Q: The target is the ribosomal processing cysteine protease Prp, from Eubacteriales.

Target sequence: MIDVTVRKDRLTVSGHAMYAPHGQDIVCAGVSSLVRTLIRSIEDLTRDEIEYEVSPGWVDIQYGNLSEKARTLVDSFFVGICLMADEFPEYVRIV

Starting minibinder sequence: QLTYSAVMNAFADRVLARAGAGDPRTRRLVSLIRELGRAGDAGDDEEADRVMRILAEIAKTNPYAQSALDKYRAFHDLFLRD

Predicted complex (target, then binder):
């Protein structure tokens, strides 16, 4: 199970989907893509500064007062995670 | 900016597509999910709580109702932090 939290000042992703063997888990790959796209988009498309930590089974992204652009990117991430949770309800949940 | 209705209506549309529009219970569930989105947009906490209590009862037997509650609470935490 992957647990996702999205808050005004912090975003966390924890756990593993266990949908398929490592390297073939499309659920883990999808969530990872959403996380990496969010981080990179904030860095490349906005002037916001974020701090993040990535380790096996744990992602923690900390952000302050988000600019309008950065908040839009976080909203987009929320939409993406909702799509994942809808498609894979046994593997992804929003907490 | 993302709204409560945007989140809830997208999920309501998915429930309708998956569970089928022909079932009156599915149509009622979808109507409640959309109502919850509207209550959120209006800032009407009293109406949102009323709808959430109805959804909580349905959630005892229907996982789509639980998913709707989870999405609403998660978006509420993103939108309004206590």
């Amino acid at each position: 199970m992957i647990d996702v939290t999205v808050r005004k000042d912090r975003l966390t992703v924890s756990g593993h989907a266990m949908y398929a063997p490592h390297g073939q888990d499309i659920v883990c790959a999808g969530v990872s893509s959403l996380v990496r796209t969010l981080i990179r988009s904030i860095e490349d498309l906005t002037r916001d500064e974020i701090e993040y930590e990535v380790s096996p089974g744990w992602v923690d992204i900390q952000y302050g007062n988000l600019s309008e652009k950065a908040r839009t990117l976080v909203d987009s991430f929320f939409v993406g995670i909702c799509l994942m949770a809808d498609e894979f309800p046994e593997y992804v949940r929003i907490v | 900016q993302l709204t409560y209705s945007a989140v809830m209506n997208a999920f309501a549309d998915r429930v309708l597509a998956r569970a089928g529009a022909g079932d009156p219970r599915t149509r009622r569930l979808v109507s409640l999910i959309r109502e919850l989105g509207r209550a959120g947009d209006a800032g009407d906490d009293e109406e949102a709580d009323r709808v959430m209590r109805i959804l909580a009862e349905i959630a005892k037997t229907n996982p789509y109702a639980q998913s709707a509650l989870d999405k609403y609470r998660a978006f509420h935490d993103l939108f309004l932090r206590d």

A: All structures and outcomes described here are computed predictions rather than measurements, and real binding may differ.

Q: In the first round, is the binder substitution Leu2His harmful or helpful?

A: Harmful, apparently: predicted binding is far worse. Binder Leu2 sits in a loop, where it rests against target Asp75 and Val79 and makes a backbone hydrogen bond to Asp75. With histidine, the binder cannot be placed reliably on the target. A polar ring may be a poor partner for the nonpolar valine.

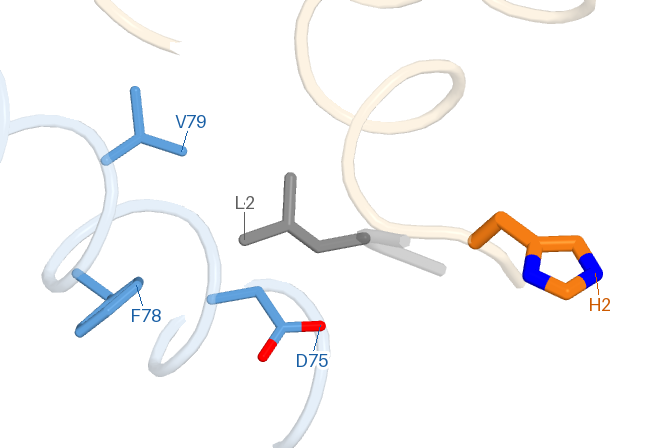
Leu2His near target Asp75, Phe78 and Val79, with the old side chain gray, the new one orange and target residues blue. In every panel, a dashed line is a polar contact in that particular model; the text goes by what most predictions agree on, which may be fewer bonds.

Q: Verdict on Leu2Asn?

A: Detrimental, by a large predicted margin. Again no dependable binding arrangement emerges. Asparagine is close to leucine in size but polar, which suggests that the spot beside target Val79 needs hydrocarbon as well as bulk.

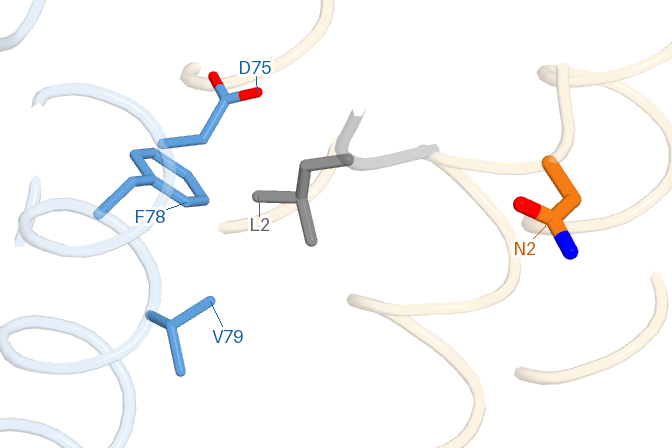
Leu2Asn laid onto the earlier design's pose, with target Asp75, Phe78 and Val79.

Q: Claim: the Leu78Glu variant is a better binder than the running best. Agree or disagree?

A: Disagree; it is predicted to bind far worse. Binder Leu78, in helix 4, nestles among target Val6, Arg71, Val74 and Phe78. The variant's placement is uncertain, but pushing a carboxylate into this mostly hydrophobic patch would probably strip away its water with little in return.

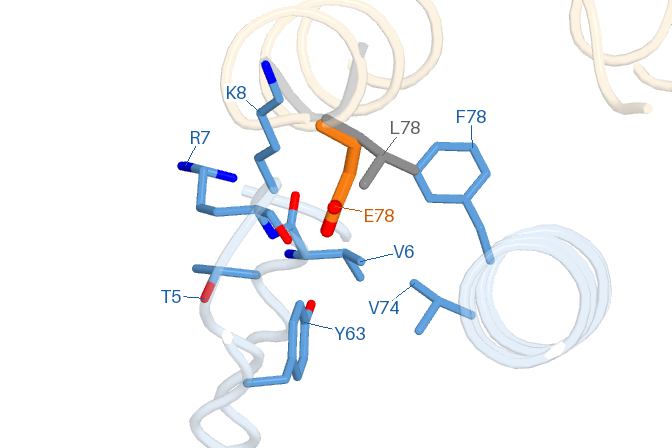
Leu78Glu laid onto the earlier design's pose, with target residues including Val6, Val74 and Phe78.

Q: Assume Arg14Pro is introduced. Is binding to the target predicted to drop?

A: Yes, predicted to drop steeply. Binder Arg14 lies against target Asp86 from helix 1, and the proline variant yields no trustworthy complex. Proline removes the long, positive side chain and lacks the backbone NH that a helix uses for hydrogen bonding, so both the contact and the helix may suffer.

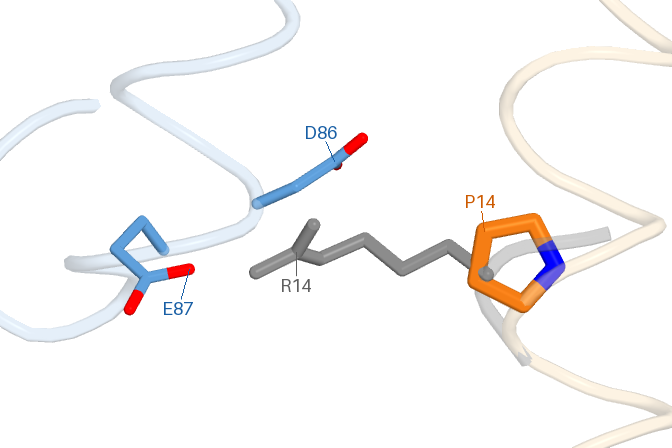
Arg14Pro beside target Asp86 and Glu87.

Q: Is Lys71Trp harmful or helpful?

A: Very harmful, the prediction suggests. Binder Lys71, in helix 4, leans on target Cys82 and forms a salt bridge with target Asp86. With tryptophan, the docking becomes unreliable. The bulky, neutral ring cannot replace the charge pair and may also crowd the site.

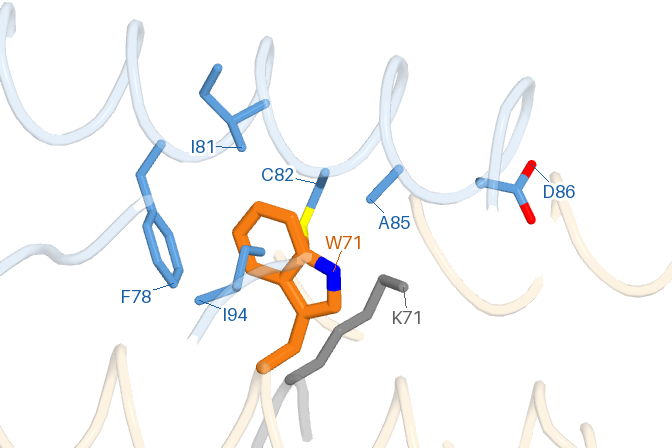
Lys71Trp amid target residues including Phe78, Cys82 and Asp86.

Q: Verdict on Lys71Ala?

A: Detrimental, with far weaker binding expected and no convincing placement. Alanine is too small to crowd anything, so the likelier common cause is the loss of lysine's reach to target Cys82 and its charge beside target Asp86.

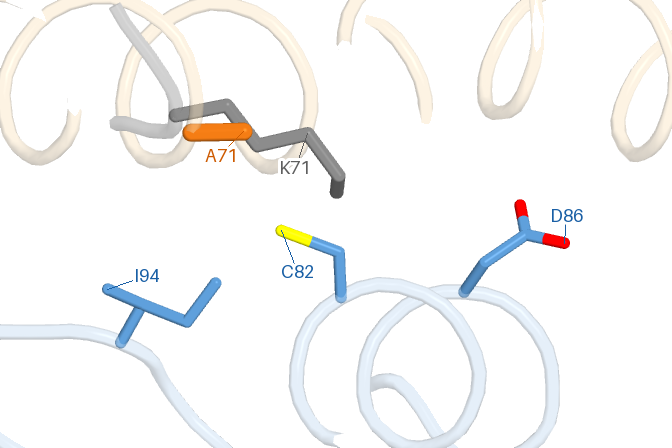
Lys71Ala with target Cys82, Asp86 and Ile94.

Q: Claim: Phe75Val improves on the running best. Agree or disagree?

A: Disagree; modelled binding is much worse. Binder Phe75, in helix 4, meets the ring of target Phe78, while the valine variant has no well-defined position on the target. Valine may be too short to keep that contact, and its branched shape is less suited to a helix.

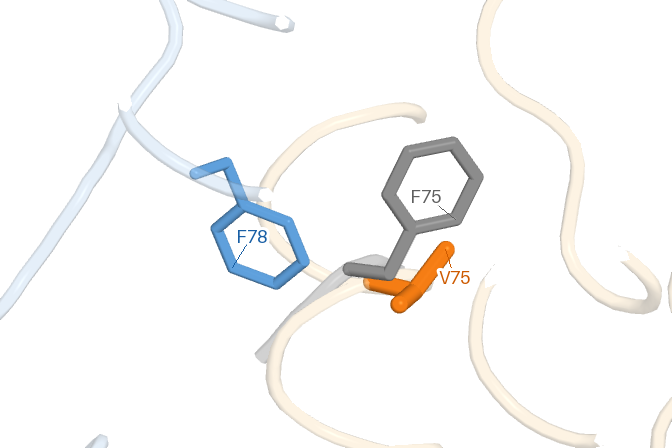
Phe75Val opposite target Phe78.

Q: Assume Phe79Arg is introduced. Is binding predicted to drop?

A: No, it's predicted to rise, and this variant replaces the start as the running best. In helix 4, binder Phe79 only grazes target Arg71. Arginine lies against that residue and forms a salt bridge with target Asp75. The bridge plausibly outweighs the nearby like charge and the accompanying losses: binder Leu2's hydrogen bond to target Asp75, and binder Leu78's contact with target Arg71.

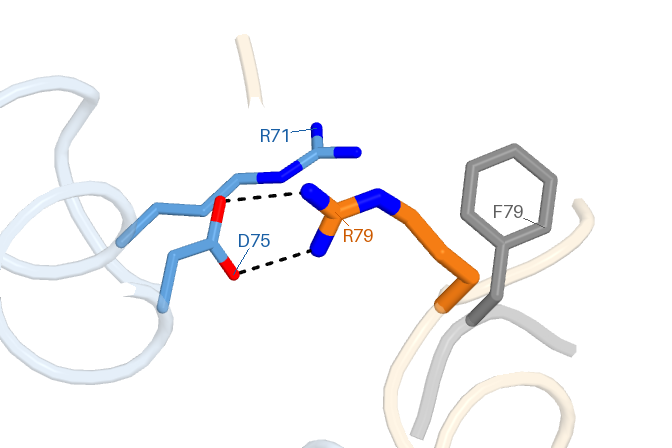
Phe79Arg with target Arg71 and Asp75.

Q: With Arg79 carried forward, is Phe11His harmful or helpful?

A: Helpful, according to the prediction, so it joins the running best. Binder Phe11, in helix 1, presses against target Asp86, whereas histidine hardly reaches it. The hydrogen bond to that aspartate's backbone passes from binder Arg18 to Arg14, and binder Arg79 no longer sits against the like-charged target Arg71. Taking a greasy ring away from a carboxylate may help, as may these indirect shifts.

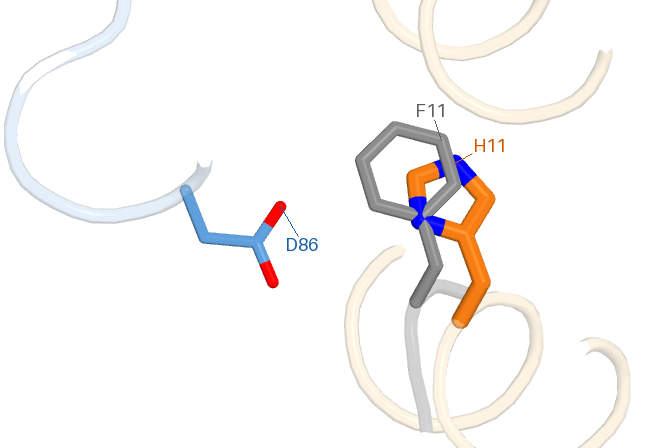
Phe11His near target Asp86.

Q: Verdict on Phe75Arg?

A: Detrimental, with a large predicted loss. Like the phenylalanine it replaces, arginine contacts target Phe78. However, binder Leu78 loses its hold on that ring, and binder Arg79 loses its bridge to target Asp75. A flexible, charged chain seems unable to support the surrounding interface as an aromatic ring does.

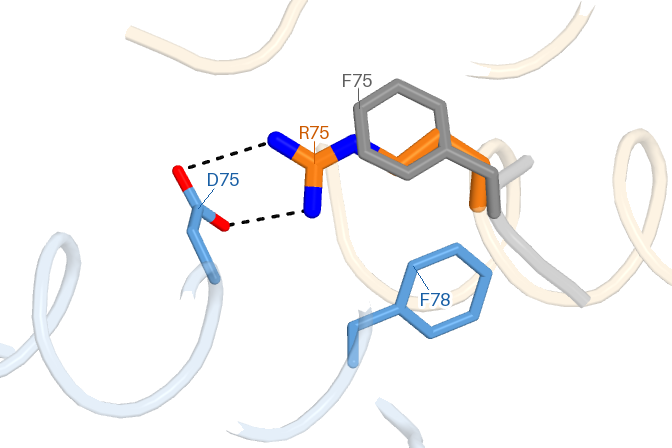
Phe75Arg with target Asp75 and Phe78.

Q: Claim: the Phe75Thr variant binds better than the running best. Agree or disagree?

A: Disagree; it is expected to bind far worse. Threonine only brushes target Phe78, and the bridge from binder Arg79 to target Asp75 disappears again. Binder Leu2 picks up a contact with target Phe78, apparently too little to compensate. Together with valine and arginine, this points to a need for a large, nonpolar ring at binder position 75.

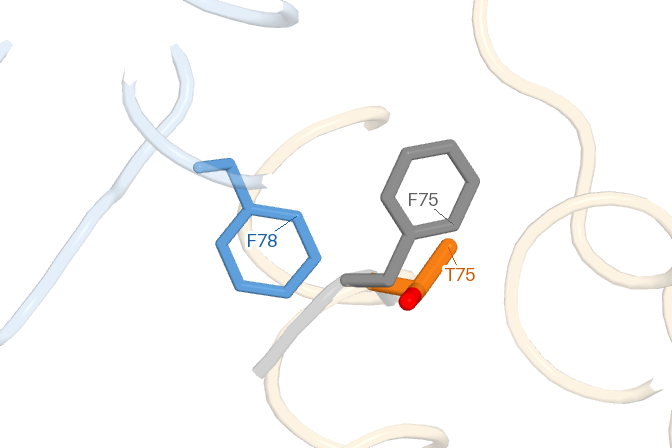
Phe75Thr opposite target Phe78.

Q: Suppose the next round brings Arg81Asp. Is binding predicted to drop?

A: No, predicted to stay about level, and the running best keeps Arg81. This binder loop residue makes only glancing contact with target Lys8, while aspartate forms a salt bridge with it. Meanwhile, binder Arg79 comes close to the positive target Arg71 again. The effects may cancel, or a bridge near the flexible end of the chain may be worth little.

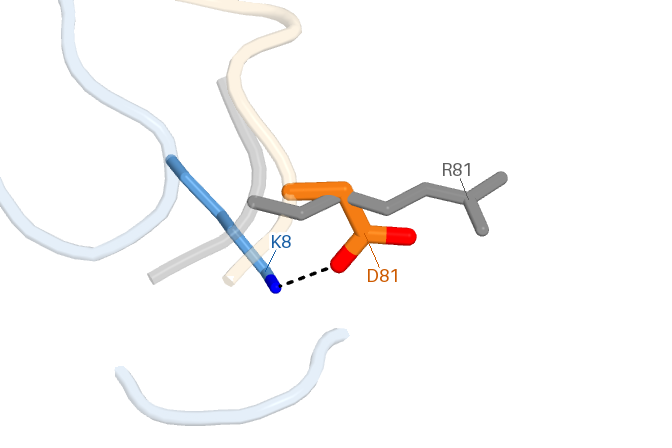
Arg81Asp beside target Lys8.

Q: Is Leu2Tyr harmful or helpful?

A: Harmful, apparently, with computed binding far poorer. Tyrosine keeps leucine's contacts with target Asp75 and Val79 but lacks the backbone hydrogen bond to Asp75, which is present again in the running best. Binder Arg79 also nears target Arg71. Similar changes accompany the gain from Phe79Arg, so the contacts do not fully explain this loss. Histidine, asparagine and tyrosine all add polar groups, suggesting a preference for leucine's aliphatic side chain.

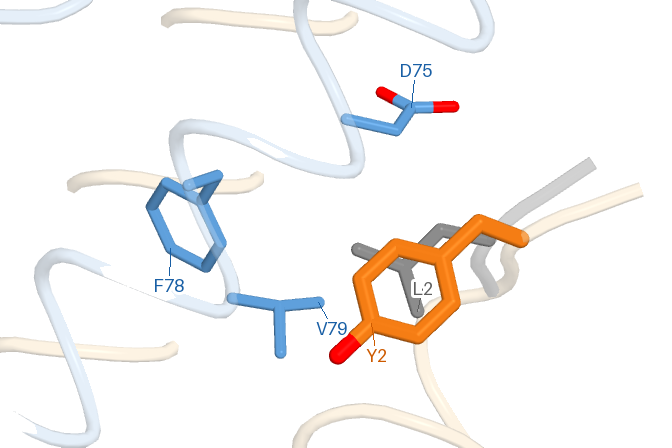
Leu2Tyr with target Asp75, Phe78 and Val79.

Q: Verdict on Leu80Val?

A: Beneficial in the prediction, and it is carried forward. At this helix 4 position, leucine and valine alike scarcely touch target Lys8. The differences appear nearby: binder Leu78 gains a backbone-to-backbone hydrogen bond with target Val6, and binder Arg81 settles against target Arg7 despite their like charges. Valine may act indirectly, letting the end of the helix fit better along the target's strand.

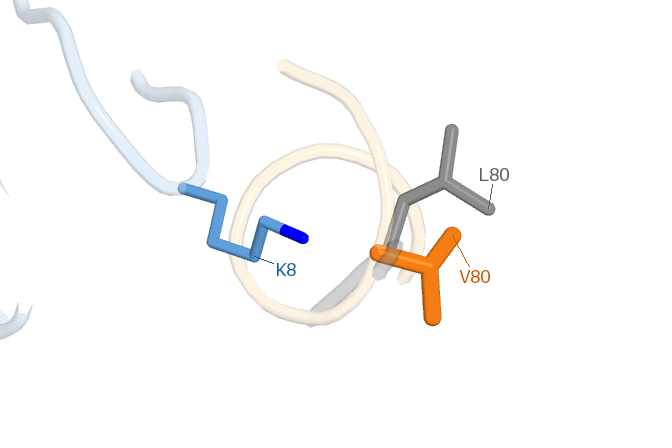
Leu80Val near target Lys8.

Q: Claim: Arg81Gly makes a better binder than this running best. Agree or disagree?

A: Disagree; predicted binding is about equal, so Arg81 stays. Here the arginine rests on target Arg7 and shares a backbone hydrogen bond with target Lys8, whereas glycine only skims Lys8. Binder Leu78's hydrogen bond to target Val6 goes too, as does binder Asp82's bridge to target Lys8. Relief of repulsion may offset this, since binder Arg81 no longer faces target Arg7 and binder Asp82 no longer lies near target Asp9.

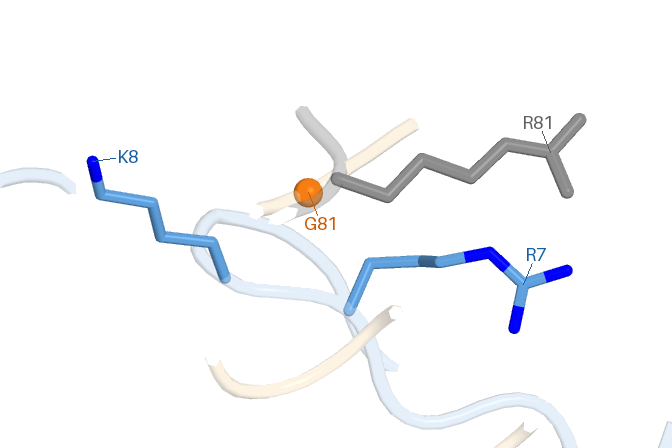
Arg81Gly with target Arg7 and Lys8.

Q: Assume Arg79His is introduced. Is binding predicted to drop?

A: Yes, predicted to drop. Histidine contacts target Arg71 and trades arginine's salt bridge with target Asp75 for a hydrogen bond. Binder Leu78 gains contact with target Val74 but loses its backbone bond to target Val6, while binder Ala74 and Arg81 lose their packing against target Ile94 and Arg7, respectively. Arginine outranks both histidine and phenylalanine here, probably because it brings a full positive charge to the aspartate.

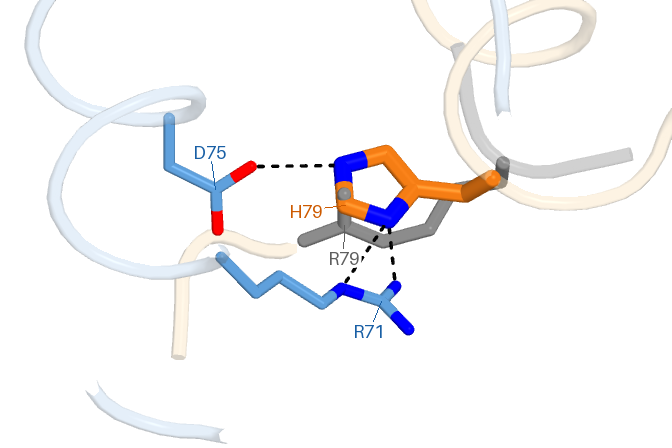
Arg79His with target Arg71 and Asp75.

Q: Is Lys71Leu harmful or helpful?

A: Harmful, with a large fall in expected binding. Leucine contacts target Phe78, giving up lysine's contact with target Cys82 and bridge to target Asp86. Binder Arg14 also loses its hydrogen bond to that aspartate's backbone. Small, medium and large neutral replacements all fare badly, which suggests that the charge matters.

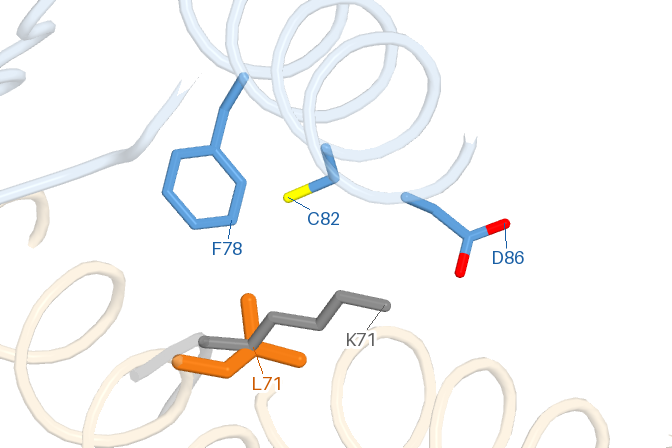
Lys71Leu with target Phe78, Cys82 and Asp86.

Q: Which design ranks best overall?

A: The one combining Phe11His, Phe79Arg and Leu80Val. It is predicted to bind far better than the start, and its interface is modelled with confidence.

Its sequence: QLTYSAVMNAHADRVLARAGAGDPRTRRLVSLIRELGRAGDAGDDEEADRVMRILAEIAKTNPYAQSALDKYRAFHDLRVRD

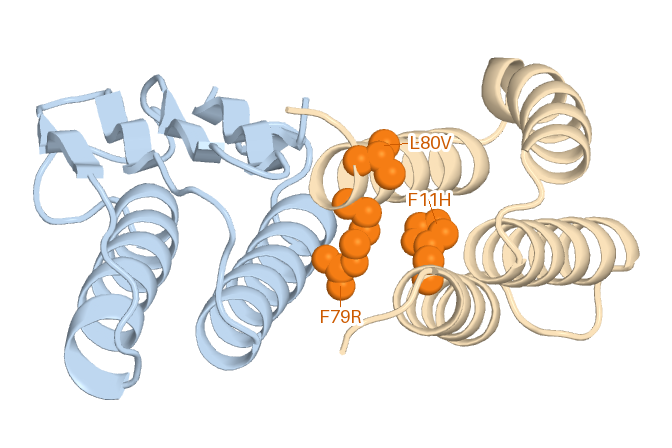
The whole final complex, with the target pale blue, the binder pale orange and side chains that differ from the start as orange spheres.

Q: What does this target want from a binder?

A: The predictions favor a hydrophobic center built around target Phe78, which is contacted by binder Val7, Ala74, Phe75 and Leu78. Position 75 does best with an aromatic ring, and position 78 with leucine rather than an acid. Alongside, binder Leu2 supplies an aliphatic partner for target Val79.

Around that center, they favor long, positive side chains facing the target's acids: binder Lys71 and Arg14 at target Asp86, and binder Arg79 at target Asp75. Histidine is preferred to phenylalanine at binder position 11, and valine to leucine at 80, though neither makes much direct contact. Position 81 tolerates both charge reversal and loss of its side chain.

The changes predicted to weaken binding are polar groups at binder positions 2 and 78, short or charged side chains at 75, neutral ones at 71 or 79, and proline at position 14 in helix 1.